Fitting a minibinder to a DUF695 domain

How can a small protein grip a surface where flat aromatic rings lie among charged side chains? Rings favor nonpolar cover, while charges pushed away from water need partners. This is the problem posed by a DUF695 domain-containing protein from the Bacteroidota/Chlorobiota group. None of these binders has been made or assayed: structures and outcomes alike are computed.

Target: MKIDKYLLKSECSFIIFEFISEGPKGNIHKVIHFQKTNQPRVFNLAFGDKNLDTGDIDDLAISNNNDGEKVLATVVSAVYAFFEKHPDSFVYATGSTKSRTRLYRMGITKYYGEMVADFYLYGRTDDGFQEFELNKDYIGFLAQRKFN

Starting binder: MRKIVAGGEPDDDLNKLFLIELFEKDGKYYVATHLLIRNGKKLKSKMITKEISKEEYEKLKKQQ

Each step makes one or more swaps in the reference, the best binder so far. Target residues are always identified as such; all others are the binder's.

Problem: How do Ala6 to Val, Leu36 to Ser and Met47 to Gly affect recognition? Ala6 grazes target Asn38 and Gln39, Leu36 lies against target Tyr122 and Phe129, and Met47 against target Asp127 and Gly128.

Solution: Predicted recognition suffers badly, and no reliable pose emerges. Shrinking two packing side chains may remove essential cover, though no swap is isolated.

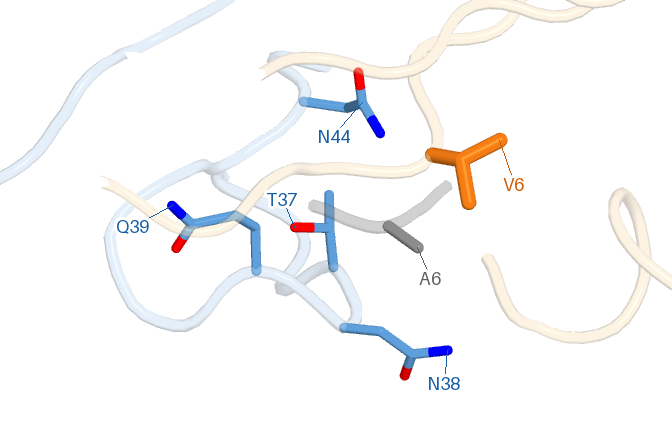
Ala6 to Val, overlaid on the earlier pose near target Asn38 and Gln39, with the old side chain gray, the new orange and target residues blue. Here and below, any dashes link polar atoms that lie close in one sampled model; only those that persist from model to model count as bonds in the text.

Problem: Does Lys41 to Glu affect binding? This loop lysine only brushes target Glu131.

Solution: The prediction suggests not. Glu41 is just as peripheral, probably too exposed for charge to matter. The reference stays.

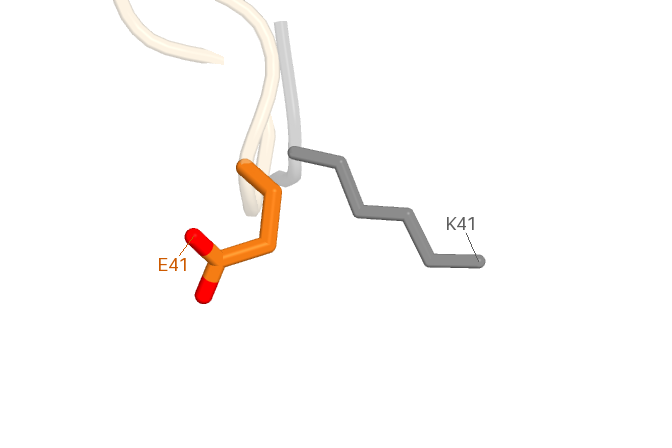
Lys41 to Glu, with no target residue near enough to draw.

Problem: Up, down or flat for Glu21 to Trp? This strand glutamate hydrogen-bonds to target Tyr92 and forms a salt bridge with target Arg124.

Solution: Sharply down, as modelled. Trp21 meets target Tyr92 and Phe129, but ring packing apparently cannot replace both polar bonds.

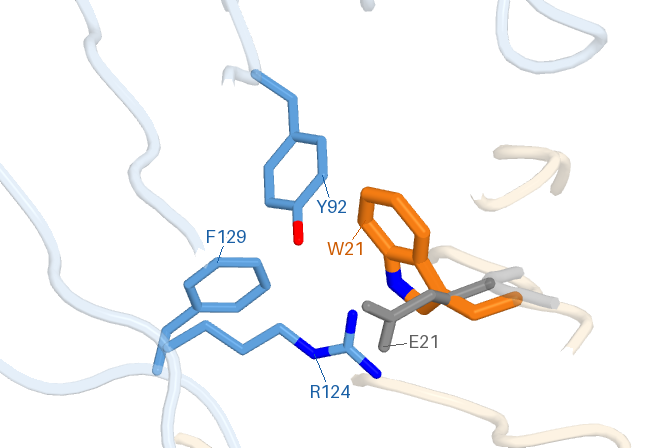
Glu21 to Trp beside target Tyr92, Arg124 and Phe129.

Problem: Do Asp13 to Ser, Leu19 to His and Phe23 to Gln undermine the reference? Leu19 rests on target Val42 and Phe129, while Asp13 skims target Arg41 and Phe23 skims target Arg124.

Solution: Yes, severely in the prediction, which finds no dependable pose. Polar histidine on a greasy patch is a plausible cause, but the other swaps may contribute.

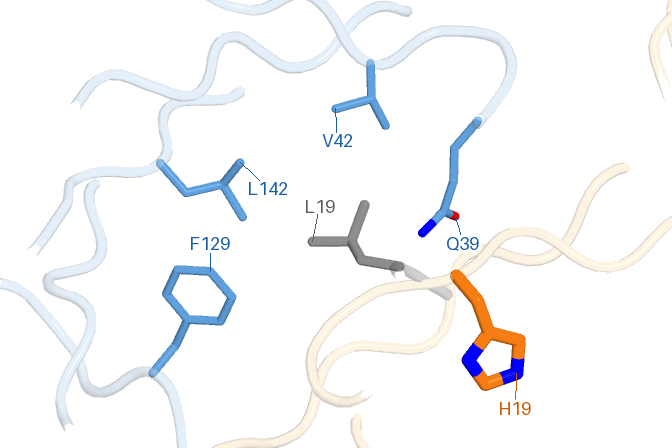
Leu19 to His near target Val42 and Phe129.

Problem: What does Phe23 to Trp do to recognition? The phenylalanine sits on a strand, just reaching target Arg124.

Solution: Predicted recognition improves, and this becomes the reference. Trp23 makes hardly any contact either, so its own contacts cannot explain the gain. A shift elsewhere may help: Arg2 leaves target Tyr92, Thr94 and Arg124, while Lys3 settles against that arginine and makes a backbone hydrogen bond to the threonine.

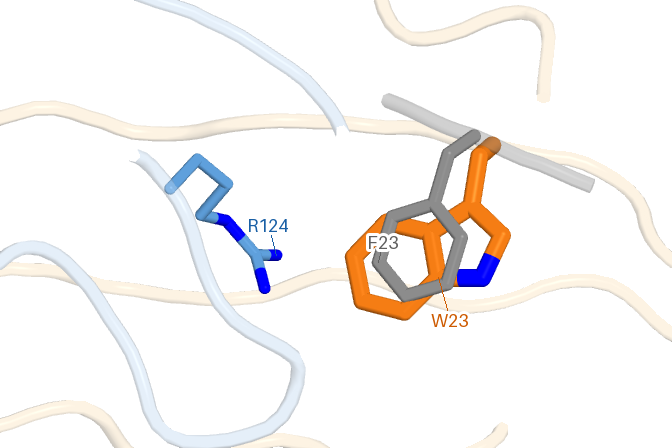
Phe23 to Trp near target Arg124.

Problem: Does Arg2 to Lys change binding? The arginine now only grazes target Leu60 and Ser96.

Solution: Not appreciably, by computation. Lys2 pairs with target Asp59 and touches target Ser96, but an exposed salt bridge may be worth little. Arg2 stays.

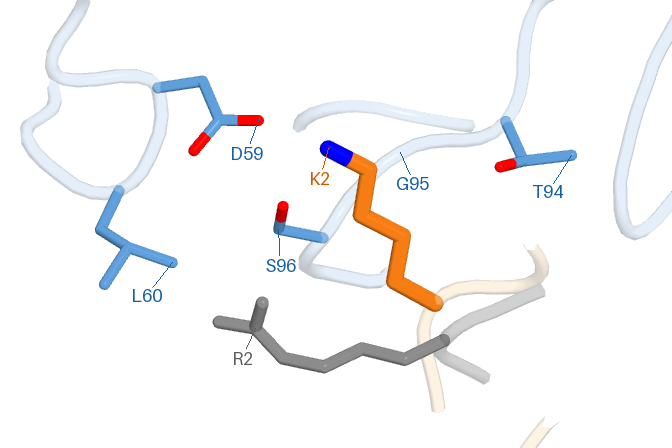
Arg2 to Lys near target Asp59, Leu60 and Ser96.

Problem: Up, down or flat for Glu9 to Trp, Glu21 to Ala and Gly40 to Ala? Glu9 makes a backbone hydrogen bond to target Gln39, Glu21 bridges target Tyr92 and Arg124, and Gly40 brushes target Tyr120.

Solution: Far down in the prediction. Trp9 keeps the backbone bond and Ala40 remains marginal. Ala21 loses both polar bonds, the likeliest cause given the earlier tryptophan result.

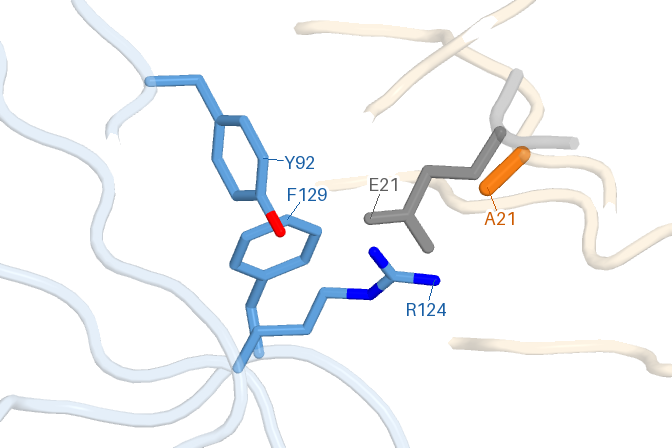
Glu21 to Ala beside target Tyr92, Arg124 and Phe129.

Problem: Does Gly7 to Ala undermine the reference? This first-strand glycine lies lightly against target Asn38 and Gln39.

Solution: Yes, predicted binding weakens. Ala7 grazes only the asparagine, Lys3 loses its bond to target Thr94, and Val5 leaves target Val42. Even a methyl group may displace this strand.

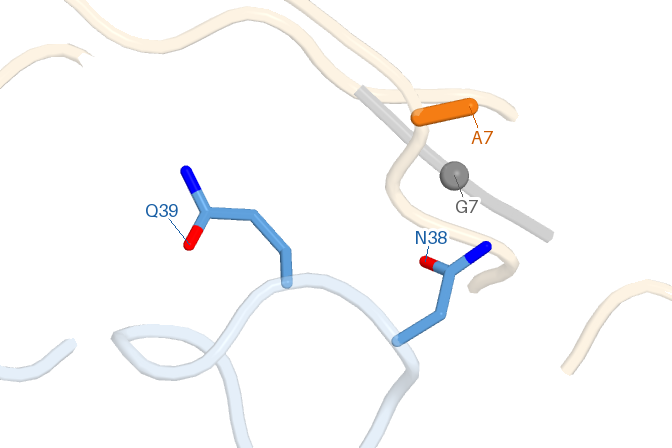
Gly7 to Ala beside target Asn38 and Gln39.

Problem: How does recognition respond to Lys3 to Met, Thr33 to Asp and Ile48 to Val? Lys3 bonds through the backbone to target Thr94 and lies against the like-charged target Arg124. The other two, both on strands, make no lasting target contact.

Solution: Modelled recognition improves, and all three swaps enter the reference. Met3 keeps the bond and nestles among target Thr94, Arg124 and Ile139, while Asp33 and Val48 stay off the interface. Trading repulsion for packing could explain the gain, but credit belongs to the set.

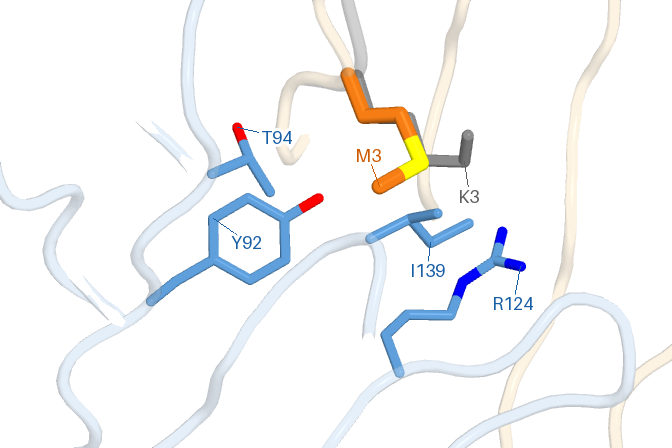
Lys3 to Met among target Thr94, Arg124 and Ile139.

Problem: Do Ala6 to Ser, Gly7 to Leu and Leu36 to Ala affect binding? The first two skim target Asn38, Gly7 also reaching target Gln39, and Leu36 covers target Tyr122 and Phe129.

Solution: They seem to: predicted binding falls steeply, without a credible pose. Crowding at position 7 and lost cover at 36 would both fit earlier steps.

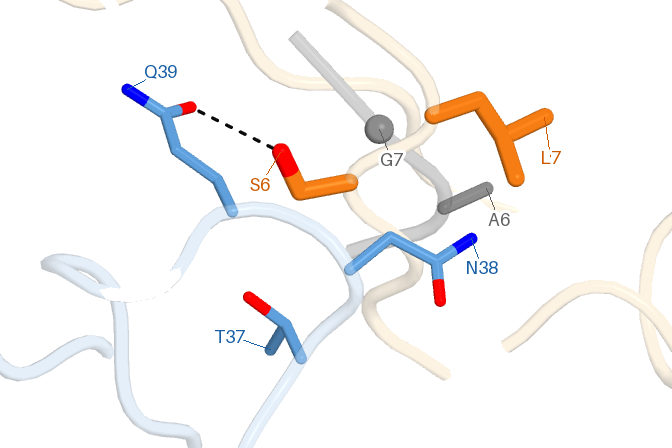
Ala6 to Ser and Gly7 to Leu near target Thr37, Asn38 and Gln39.

Problem: Up, down or flat for Gly8 to Ala? This loop glycine brushes target Asn38, Gln39 and Pro40.

Solution: Down, as computed. Ala8 reaches target Val42 but Val5 loses it, and Pro10 moves from target Pro40 to target Arg41 and Phe90. The loop may need glycine's flexibility to sit well.

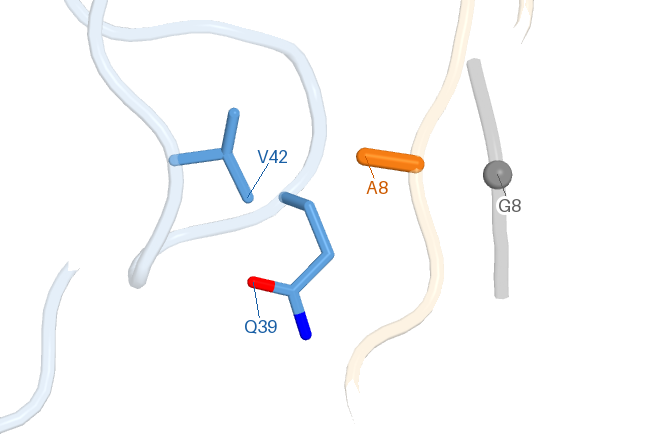
Gly8 to Ala near target Gln39 and Val42.

Problem: Do Arg2 to Val, Leu17 to Phe and Arg38 to Tyr undermine the reference? Arg2 now pairs with target Asp59, and Leu17 rests on target Val42 and Phe90. Arg38 lies on target Tyr120, hydrogen-bonds to target Tyr122 and forms a salt bridge with target Glu131.

Solution: Yes, heavily, the prediction says. Val2 loses contact, Phe17 trades target Val42 for Gln39, and Tyr38 keeps only target Tyr120. Two vanished salt bridges are plausible contributors.

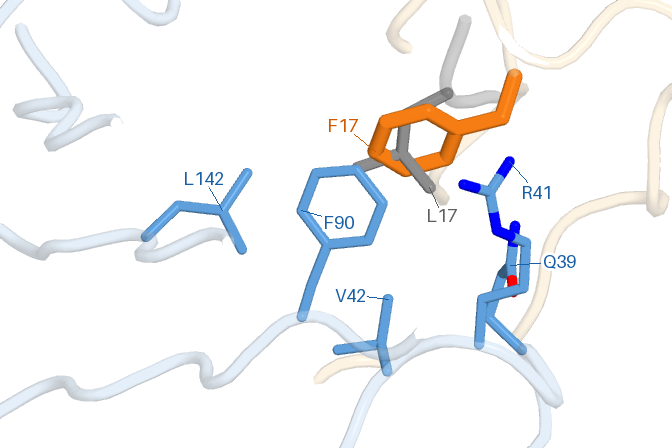
Leu17 to Phe near target Gln39, Val42 and Phe90.

Problem: What happens to recognition with Gly8 to His, Glu21 to Leu and Leu43 to Thr? Gly8 skims the target's Asn38 loop, Glu21 bridges target Tyr92 and Arg124, and Leu43 packs against target Tyr122, Gln130 and Glu131.

Solution: Predicted recognition suffers greatly. His8 grazes target Gln39, and Thr43 hydrogen-bonds to target Glu131 but packs less widely. Leu21 touches target Arg124 without balancing its charge, probably a cost shared by every replacement here.

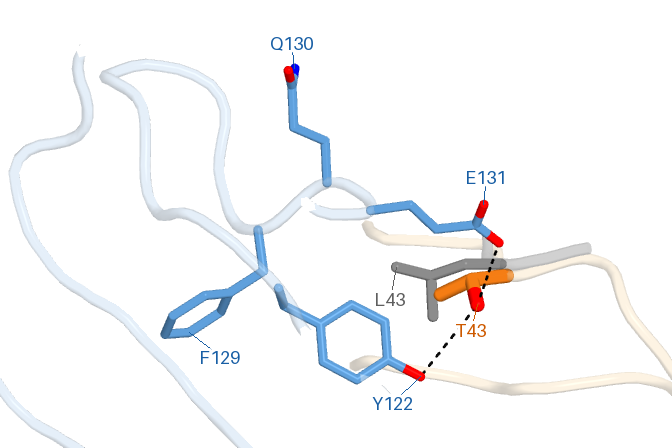
Leu43 to Thr beside target Tyr122, Gln130 and Glu131.

Problem: Do Arg38 to Tyr, Lys41 to Arg and Gln64 to Asn alter binding? Arg38 engages target Tyr120, Tyr122 and Glu131, Lys41 brushes that glutamate, and the terminal Gln64 touches target Asn38.

Solution: Apparently so: modelled binding weakens sharply. Arg41 stays peripheral, Asn64 shifts to target Thr37, and Met3 loses its packing. Tyr38 again forfeits both polar bonds, making it the leading suspect beside two conservative swaps.

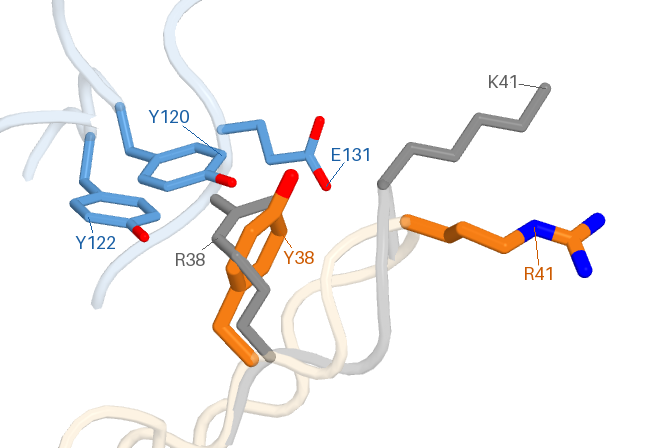
Arg38 to Tyr and Lys41 to Arg near target Tyr120, Tyr122 and Glu131.

Problem: Up, down or flat when Met3, Leu14 and Met47 each change to Lys? Met3 lies among target Thr94, Arg124 and Ile139, Leu14 on target Asp88 and Phe147, and Met47 on target Asp127 and Gly128.

Solution: Down in the prediction. Lys14 gains a salt bridge to target Asp88, and Lys47 a hydrogen bond to the backbone of target Asp126. Yet Lys3 and Lys47 both approach target Arg124, and repulsion may outweigh those gains.

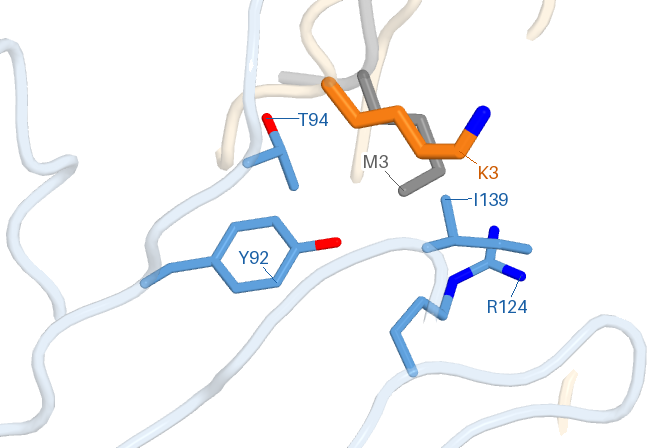
Met3 to Lys among target Thr94, Arg124 and Ile139.

Problem: Does Leu14 to Phe undermine the reference? This loop leucine touches target Asp88 and Phe147 and makes a backbone hydrogen bond to target Gln144.

Solution: Yes, computed binding declines. Phe14 keeps the bond and packs against target Gln144 and Phe147 but leaves target Asp88, while Asn15 loses target Phe147. Leucine's shape may simply fit better.

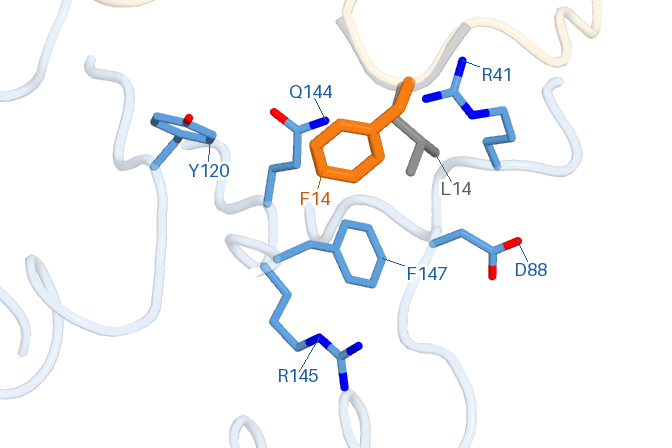
Leu14 to Phe near target Asp88, Gln144 and Phe147.

The best design carries Lys3 to Met, Phe23 to Trp, Thr33 to Asp and Ile48 to Val. It is predicted to bind far better than the start, with a confidently modelled interface.

Final binder: MRMIVAGGEPDDDLNKLFLIELWEKDGKYYVADHLLIRNGKKLKSKMVTKEISKEEYEKLKKQQ

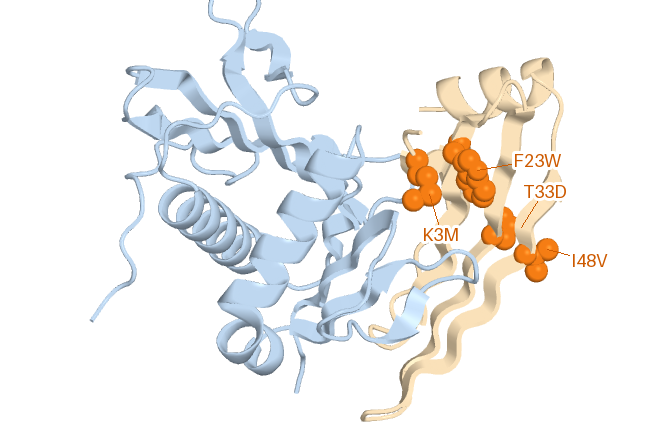
The final complex, with the target pale blue, the binder pale orange and changed side chains as orange spheres.

What, then, does this target want? The predictions favor nonpolar cover over its strands: Val5, Leu17 and Leu19 around target Val42, Phe90 and Tyr92, and Leu36 and Leu43 around target Tyr122 and Phe129. They favor complementary charges alongside, with Glu21 bridging target Tyr92 and Arg124 and, on evidence from combined swaps, Arg38 bridging target Tyr122 and Glu131. They also prefer Trp23 to phenylalanine, Leu14 against target Phe147, flexible glycines at 7 and 8 and, tentatively, neutral Met3.

They argue against shrinking the central leucines or making them polar, replacing paired charges with bulk, and bringing positive charge near target Arg124. A new contact seems to help little if it unsettles those already in place.